# Tuning a minibinder for Schistosoma pseudouridine-5'-monophosphatase

The target is pseudouridine-5'-monophosphatase from Schistosoma.

Target sequence: MIEITHVIFDVDGLILDTESIYTEFTSNFLSEYNLQFDYNIKKLMMGRKPHEAGEILVKHYNLPLSASEFIQRQSKYITPKRWESVQCLPGAEKLILHLASHNIPMALATGCCSYELDQKMRSHQVIMTKVSHSVCSGDDPTVSM

Starting binder: SDDDDEVEELDEPIPEEFIELGDNIYVLQLRFRGNNFAVVIPKAKVEQLDYIPVTFFDKDGEILKKADVPKPKQ

Backbone model:
Amino acid sequence: MIEITHVIFDVDGLILDTESIYTEFTSNFLSEYNLQFDYNIKKLMMGRKPHEAGEILVKHYNLPLSASEFIQRQSKYITPKRWESVQCLPGAEKLILHLASHNIPMALATGCCSYELDQKMRSHQVIMTKVSHSVCSGDDPTVSM
Amino acid sequence: SDDDDEVEELDEPIPEEFIELGDNIYVLQLRFRGNNFAVVIPKAKVEQLDYIPVTFFDKDGEILKKADVPKPKQ
């Protein structure tokens, strides 16, 4: 019987529905080229590193920019206010509150920097009161991806 | 972690289980320095990795250990 003493959560795609915000950006971006974001391409991009996902998009649609340029545009387009609107994925908050009720220490791990994490979690401070700390790979990763 | 000739088996995180919960989540259970951890990770992210990088910090924010945890076969 294994007793868990600590729980560490990834943030993007586990606690927060950040994929919806990235999809919104990509759809708007492609519309400038009179293109629609194909579901099959979206599926291929899901769960990949940002640069790899950008390569898939640029190659498939034969876009006149690099994956790095696509990512730079994404970073400038998605405003702090838009990140504040991100919703929790179903069950994430309930699970965290449940673990907190059992005094299990929790931490967040993310590939984004601390500034971006602060923006993403601003509307989810109930969760932030329950975790002991967070680690951003942009600063110094813990249990990082 | 140390990368010297000496085998440091006692100072590496030891993966205990890799559990699939529902359609979207993996839970990696590991043991490190007397503590049991559960790392909760999106399934899609794990499927893009060859190994799971883990960094442990002490109470002062200093790096204790960096390790690449192998994924168990499913």
């Amino acid at each position: 019987m294994i007793e868990i003493t600590h729980v560490i959560f990834d943030v993007d795609g586990l606690i927060l529905d950040t994929e919806s915000i990235y999809t919104e950006f990509t759809s708007n971006f492609l519309s400038e080229y009179n293109l629609q974001f194909d579901y099959n391409i979206k599926k291929l991009m899901m769960g990949r590193k940002p640069h790899e996902a950008g390569e898939i998009l640029v190659k498939h649609y034969n876009l006149p920019l690099s994956a790095s340029e696509f990512i730079q545009r994404q970073s400038k387009y998605i405003t702090p206010k838009r990140w504040e609107s991100v919703q929790c994925l179903p069950g994430a908050e309930k699970l965290i509150l449940h673990l907190a009720s059992h005094n299990i220490p929790m931490a967040l791990a993310t590939g984004c920097c601390s500034y971006e994490l602060d923006q993403k979690m601003r509307s989810h401070q109930v969760i932030m009161t329950k975790v002991s700390h967070s680690v951003c790979s942009g600063d110094d990763p813990t249990v990082s991806m | 972690s140390d990368d010297d000739d000496e085998v440091e088996e006692l100072d590496e995180p030891i993966p205990e289980e890799f559990i699939e919960l529902g359609d979207n989540i993996y839970v990696l259970q590991l043991r490190f320095r007397g503590n049991n951890f559960a790392v909760v990770i999106p399934k899609a992210k794990v499927e893009q990795l060859d190994y799971i990088p883990v960094t442990f910090f002490d109470k002062d924010g200093e790096i204790l250990k960096k390790a690449d945890v192998p994924k168990p076969k499913q």

Every structure and binding effect described here is computed, not measured.

## The binder's second strand

Problem: Does mutating the binder's Phe37 to Tyr, in its second strand, hurt predicted binding?

Solution: No, it is predicted to help greatly. Both rings rest on the target's His6, so the direct contact does not explain the gain. Elsewhere, the binder's Val39 and Phe57 reach the target's Ile8, and its Thr55 reaches Val135, while contacts with the target's Gly13, Thr142 and Val143 lapse. The added hydroxyl may subtly reseat the strands. This variant becomes the parent sequence, the design on which further mutations are made.

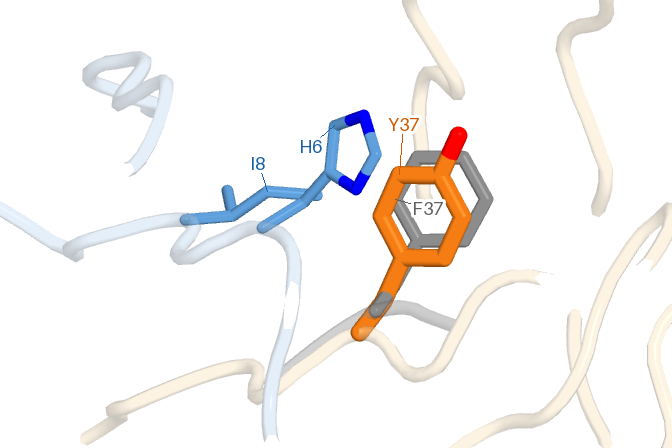
Phe37 to Tyr beside the target's His6 and Ile8, with the old side chain gray, the new one orange and the target's residues blue. Each close-up shows one of several predicted models, with close polar atoms joined by dashes; the text follows the consensus of the predictions, so the two can differ.

Problem: A variant with Glu16 to Phe, in the first helix, and Asn35 to Phe, in the second strand, matches the parent sequence in predicted binding. True or false?

Solution: False; it is predicted to bind far worse. Glu16 grazes the target's Ile2, whereas Phe16 finds no lasting partner. Phe35 keeps Asn35's contact with the target's His6 and adds Thr5, but the binder's Phe57 loses the target's Ile8 and Ala107. This variant alone cannot separate the two mutations.

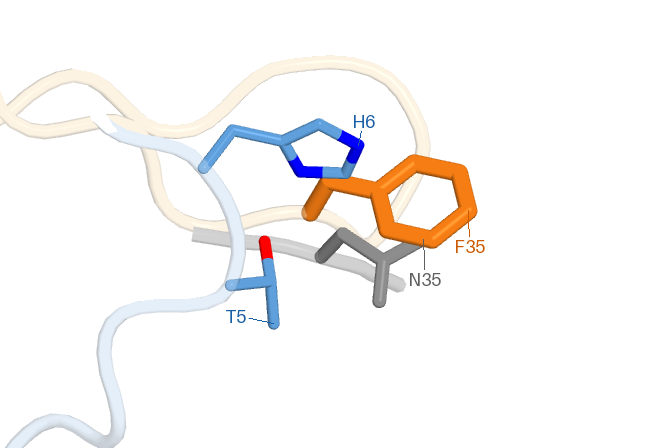
Asn35 to Phe beside the target's Thr5 and His6.

Problem: Imagine changing only Asn35 to Phe. How would predicted affinity compare?

Solution: It comes out far lower, and the binder cannot be placed reliably. Phe35 is therefore enough to cause a large setback by itself. The spot beside the target's His6 may suit a small polar amide better than a bulky ring.

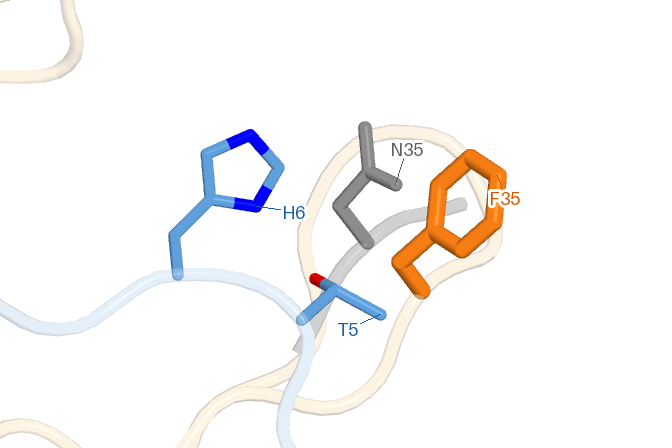
Asn35 to Phe, overlaid on the parent's pose, with the target's Thr5 and His6.

Problem: Do Asn35 to Lys and Tyr37 to Phe together make the binder stick better in the model?

Solution: No, predicted binding is much worse, with no dependable arrangement of the complex. Both original residues touch the target's His6. Lysine adds length and charge there, but undoing the helpful Tyr37 mutation could account for the drop.

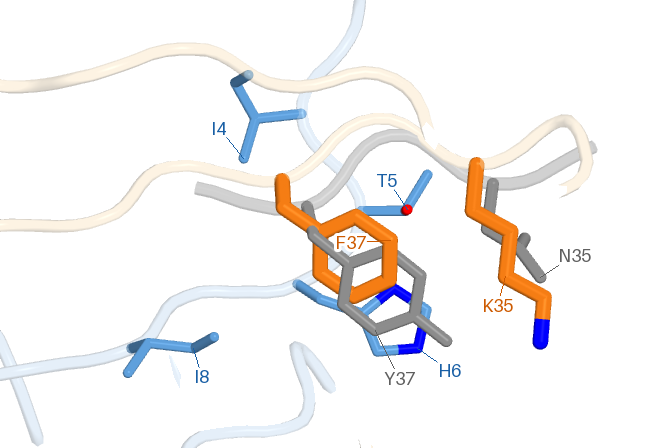
Asn35 to Lys and Tyr37 to Phe, with the target's Ile4, Thr5, His6 and Ile8.

## Across the binder's sheet

Problem: Is Phe57 to Asn, in the third strand, tolerated without loss of predicted affinity?

Solution: No, predicted affinity falls sharply. Phe57 nestles among the target's His6, Ile8, Pro105, Met106, Ala107 and His133. Asn57 instead touches the target's Val135 and forms a backbone hydrogen bond with its Met145. A small amide probably cannot fill this largely nonpolar patch.

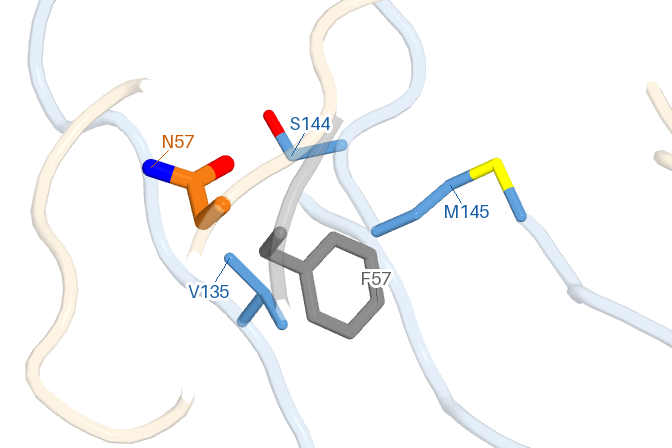
Phe57 to Asn, with the parent overlaid on the new pose, near the target's Val135, Ser144 and Met145.

Problem: Are Ile25 to Leu, in the first strand, and Tyr37 to Leu a predicted improvement?

Solution: No, they are a large predicted regression, and the binder's position becomes uncertain. Ile25 only brushes the target's Leu14, while Tyr37 lies against its His6. Losing that flat ring is a plausible cause, although neither mutation is tested alone.

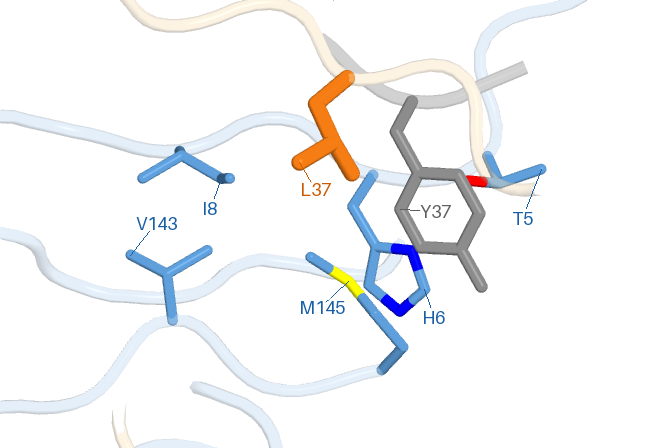
Tyr37 to Leu, with the target's Thr5, His6, Ile8, Val143 and Met145.

Problem: Does Pro53 to Tyr, in the third strand, hurt predicted binding?

Solution: Yes, the variant is predicted to bind worse. Pro53 sits against the target's Met145, whereas Tyr53 only skims its Asp140, Pro141 and Thr142. The binder moves: its Phe18 gains the target's Val7 and Leu95, and its Glu20 forms a salt bridge with the target's Lys94. However, Phe57 loses the target's Ile8 and Ala107, which may outweigh those gains.

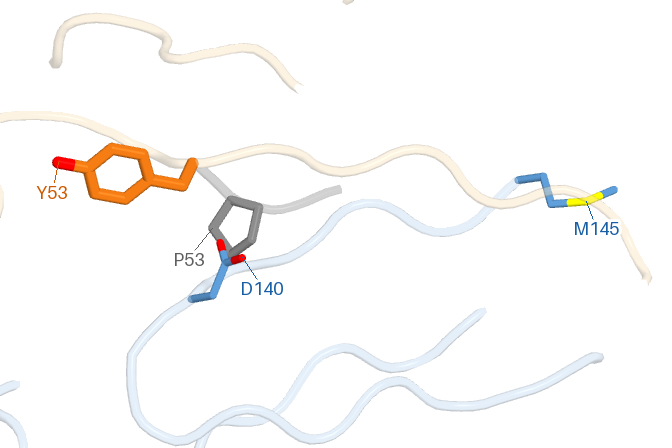
Pro53 to Tyr, with the target's Asp140 and Met145.

Problem: The variant with Ala38 to Ser, in the second strand, and the parent sequence are predicted to bind about equally. True or false?

Solution: False; the variant's predicted binding is far worse, and no convincing complex emerges. Ala38 touches the target's Ile4, and its backbone hydrogen-bonds to the target's His6 and Ile8. This snug site seems to want a side chain that is both small and nonpolar, since a buried hydroxyl is costly without a partner.

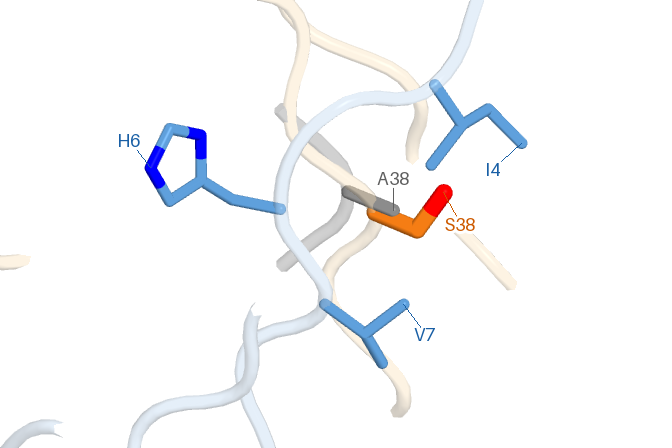
Ala38 to Ser, with the target's Ile4, His6 and Val7.

Problem: Imagine combining Tyr37 to Phe with Val40 to Thr, further along the same strand. How would predicted affinity compare?

Solution: It is far lower, with the binder's placement in doubt. Val40 pairs its backbone with the target's Ile8 and Asp10 and leans on its Phe9 and Leu14. Threonine has a similar shape but would bring a hydroxyl to those greasy neighbors. Removing Tyr37's hydroxyl beside the target's His6 may also be responsible.

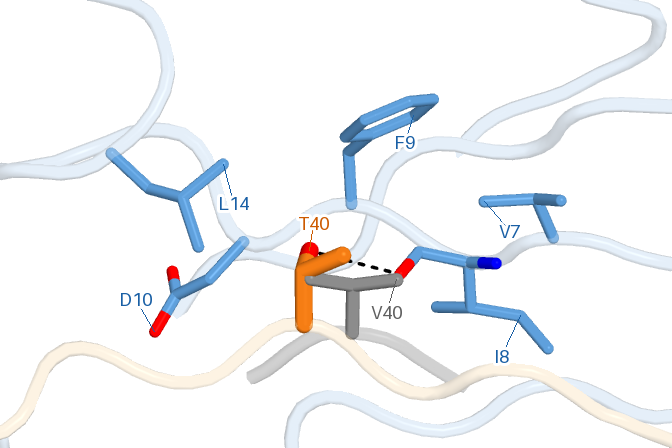
Val40 to Thr, with the target's Val7, Ile8, Phe9, Asp10 and Leu14.

Problem: Does Phe57 to Lys make the binder stick better in the model?

Solution: No, it makes predicted binding much worse. Lys57 trades the ring's broad patch for the target's Val135 alone. The binder shifts, and its Lys45 no longer rests against the target's Asp10. A flexible, charged chain appears to be another poor substitute for the ring.

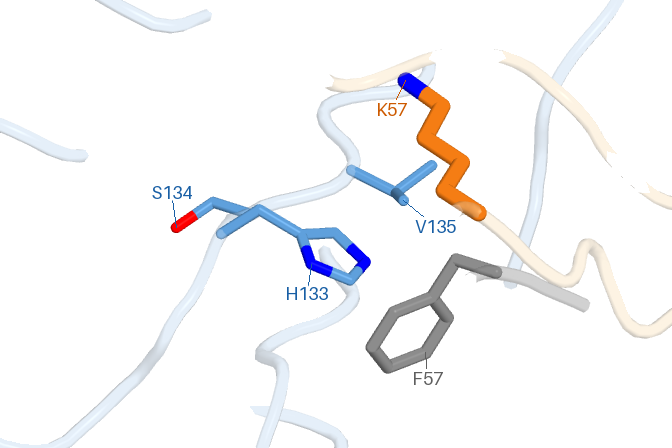
Phe57 to Lys, with the parent overlaid on the new pose, near the target's His133, Ser134 and Val135.

## The second helix and the neighboring strands

Problem: Are Tyr37 to Thr and Gln48 to Arg, in the binder's second helix, tolerated without loss of predicted affinity?

Solution: No, much predicted affinity is lost, and the model cannot settle on a complex. The binder's Gln48 lies against the target's Arg48, so a second arginine could bring charge repulsion. Thr37 also removes the ring beside the target's His6, and either change could be the cause.

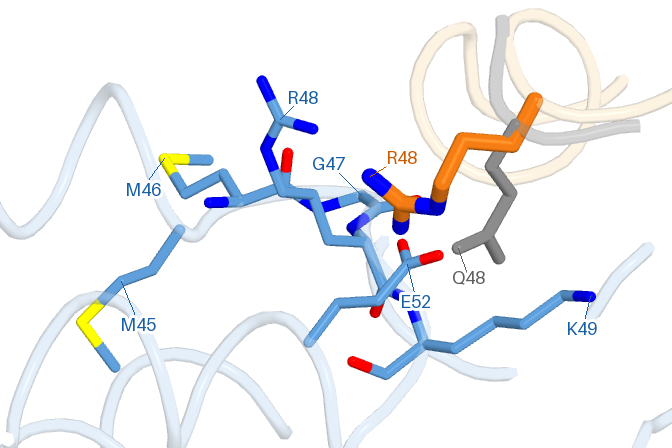
The binder's Gln48 to Arg, overlaid on the parent's pose, with the target's Met45 through Lys49 and Glu52.

Problem: Does the variant with Gln29 to Trp, in the first strand, and Tyr37 to Phe improve predicted binding?

Solution: No, it is a large predicted regression. Trp29 keeps Gln29's contact with the target's Ile4 and adds Ile2, while Phe37 keeps the target's His6 and adds Met145. But the binder slides, separating its Gln48, Thr55 and Phe57 from the target's Arg48, Val135 and Ile8, respectively. With Tyr37 reverted, tryptophan's own effect is unknown.

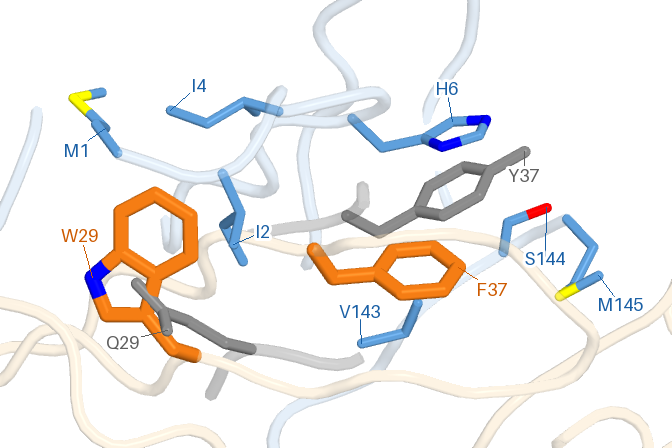
Gln29 to Trp and Tyr37 to Phe, with the target's Ile2, Ile4, His6 and Met145 among the residues drawn.

Problem: Does Val54 to Ile, in the third strand, hurt predicted binding?

Solution: Yes, predicted binding suffers badly, and the binder has no reliable placement. Val54 makes only glancing contact with the target's Ile8, which does not explain so large an effect. The extra carbon might crowd the binder's own core.

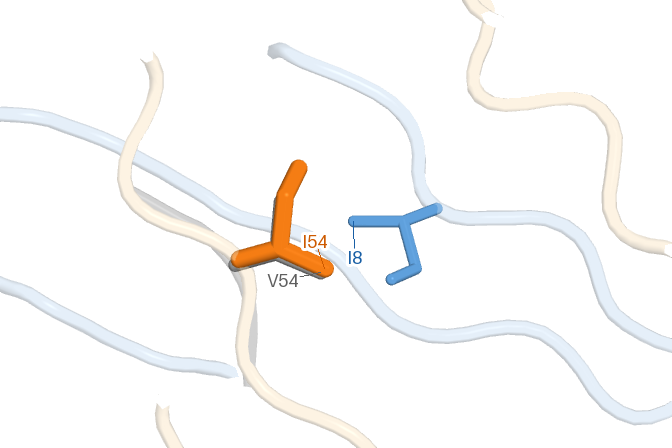
Val54 to Ile, overlaid on the parent's pose, with the target's Ile8.

Problem: A variant with Ile41 to Leu, in the second strand, and Tyr51 to Glu, in the third, matches the parent sequence in predicted binding. True or false?

Solution: False; it is predicted to bind far better. Ile41 rests on the target's Asp10, whereas Leu41 only brushes its Asp10 and Leu14. Neither residue at position 51 holds a steady target contact. The gains lie in a binder loop, where Leu10 and Glu12 meet the target's Ile2 and Pro15 meets its Ile4. The effect may be indirect, and neither mutation can be credited alone. Both join Tyr37 in the new parent sequence.

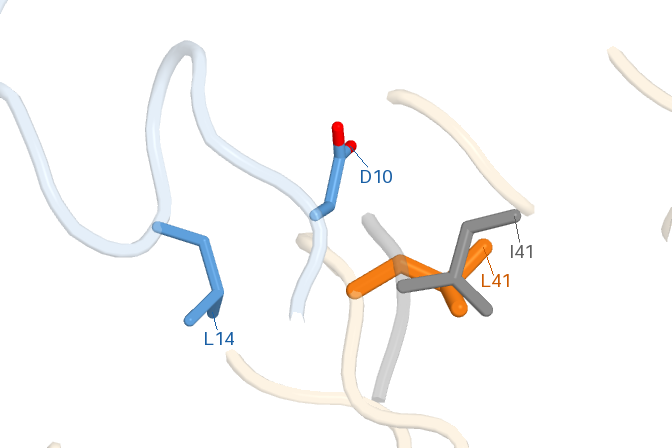
Ile41 to Leu, with the target's Asp10 and Leu14.

Problem: Imagine changing only the binder's Gln48 to Gly. How would predicted affinity compare?

Solution: It is far lower, and the complex becomes uncertain. Gln48 now touches the target's Leu44 and Arg48 and hydrogen-bonds to the latter. Glycine has no side chain to do either job and may also loosen the helix.

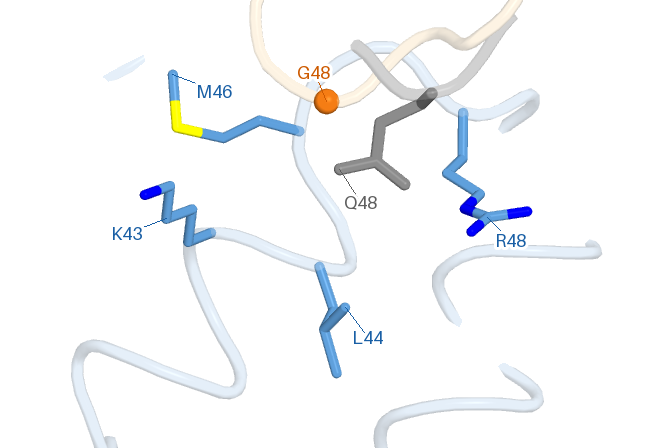
The binder's Gln48 to Gly, overlaid on the parent's pose, with the target's Lys43, Leu44, Met46 and Arg48.

Problem: Does Glu47 to Tyr, in the same helix, make the binder stick better in the model?

Solution: No, it makes predicted binding worse. Glu47 just reaches the target's Lys43, while Tyr47 has no stable partner. The binder's loop also loses the target's Ile2 and Ile4. A negative charge near that lysine may help even without close contact.

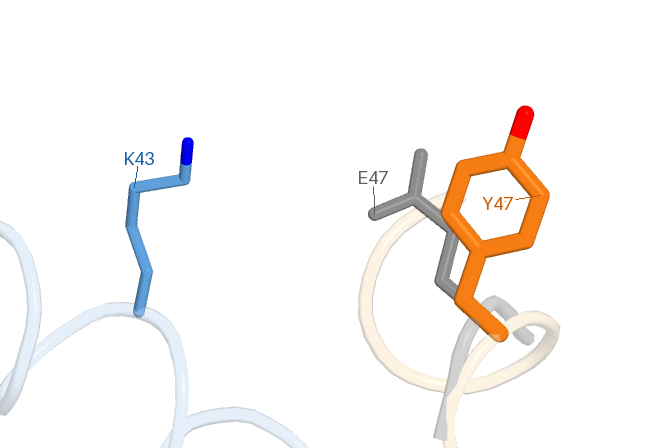
Glu47 to Tyr, with the target's Lys43.

## The target's N-terminus and the binder's first helix

Problem: Are Asn36 to Met, in the second strand, and Phe57 to Leu tolerated without loss of predicted affinity?

Solution: No, predicted affinity drops steeply. Met36 keeps the backbone bonds to the target's Thr5 and His6 but lacks Asn36's side-chain hydrogen bond to the backbone of the target's Glu3. Leu57 leaves the ring's patch for the target's Val135, and the binder shifts. That echoes Asn57 and Lys57, suggesting that hydrophobicity alone is insufficient, though Met36 may share the blame.

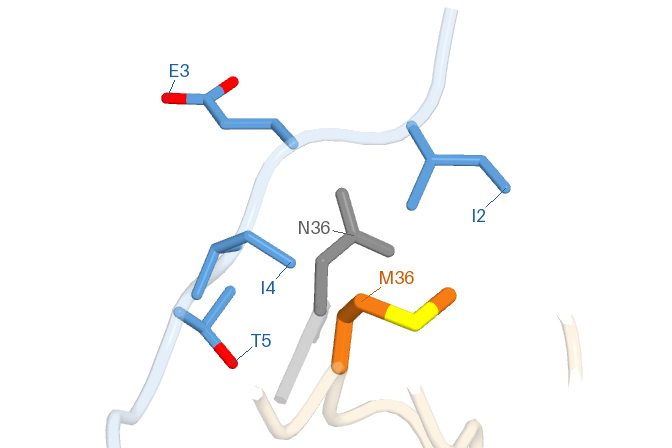
Asn36 to Met, with the target's Ile2, Glu3, Ile4 and Thr5.

Problem: Is Ala38 to Tyr a predicted improvement?

Solution: No, it is a large predicted regression, with no trustworthy complex. Alanine's methyl fits beside the target's Ile4, where a tyrosine ring would probably pry the paired strands apart. Like serine, tyrosine falls short of being both small and nonpolar.

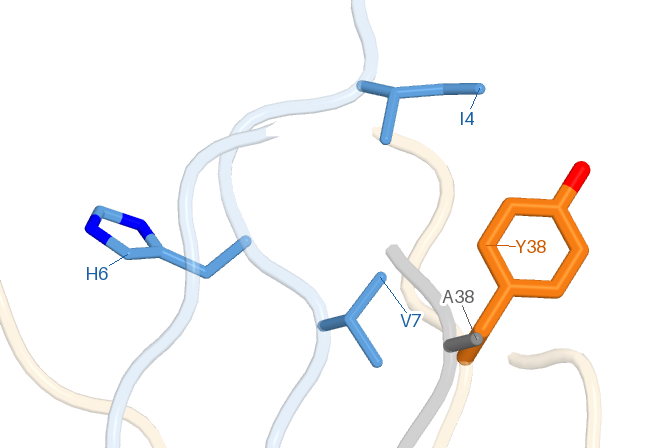
Ala38 to Tyr, with the target's Ile4, His6 and Val7.

Problem: Do Leu21 to Pro, in the first helix, and Asn35 to Tyr hurt predicted binding?

Solution: Yes, predicted binding is far worse. Leu21 touches the target's Gly91, Ala92 and Leu95; proline loses Ala92 and may distort the helix. Tyr35 still meets the target's His6, but Phe57 loses its backbone hydrogen bond to that residue. Either mutation could be responsible, although Phe35 already argues against a ring at position 35.

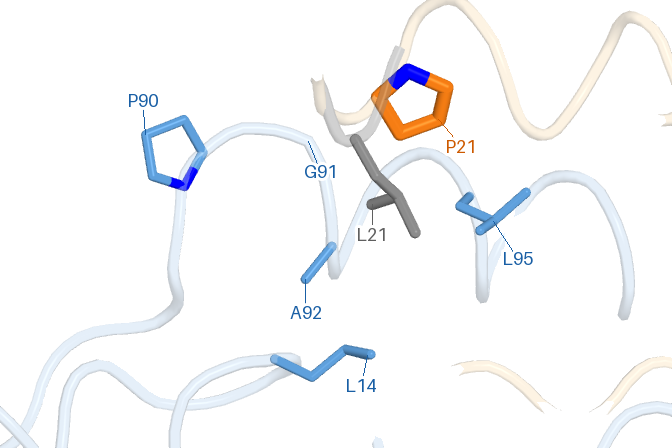
Leu21 to Pro, with the target's Leu14, Pro90, Gly91, Ala92 and Leu95.

## The whole interface

The best design carries Phe37 to Tyr, Ile41 to Leu and Tyr51 to Glu. It is predicted to bind far better than the starting binder, through a confidently modelled interface.

Final binder: SDDDDEVEELDEPIPEEFIELGDNIYVLQLRFRGNNYAVVLPKAKVEQLDEIPVTFFDKDGEILKKADVPKPKQ

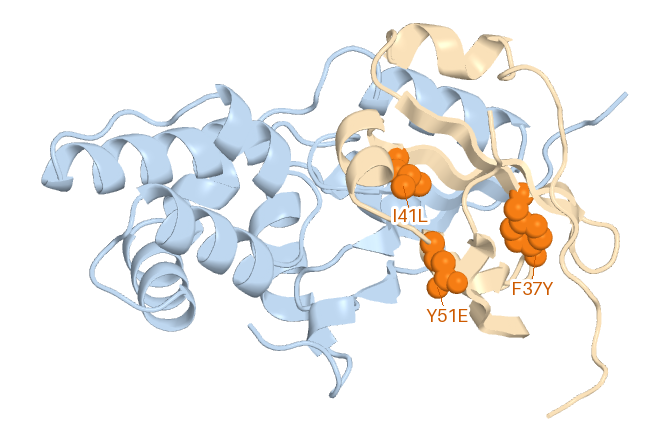
The final complex, with the target pale blue, the binder pale orange and the side chains that differ from the start as orange spheres.

The predictions favor a binder whose second strand pairs, through positions 36, 38 and 40, with the target's backbone from Thr5 to Asp10. Along that strand they favor compact, polar Asn35, tyrosine at 37 against the target's His6, and small, nonpolar Ala38. Asn36 and Val40 also make close contacts, although they are only mutated in combinations.

On the third strand, the predictions favor Phe57's ring in the patch around the target's Ile8 and Ala107, with Pro53 and Val54 unchanged. In the second helix they favor acidic Glu47 near the target's Lys43 and neutral, hydrogen-bonding Gln48 against its Arg48, while the binder's Lys45 forms a salt bridge with the target's Asp10. The binder's Phe18 and Leu21 supply nonpolar contact around the target's Leu95. Leu41 and Glu51 are supported only as a pair.

The predictions argue against added bulk at positions 35, 38, 53 and 54, a hydroxyl at 38, glycine at 48, and replacing Tyr37 or Phe57. They also warn against chasing new contacts that pull Phe57 out of its patch.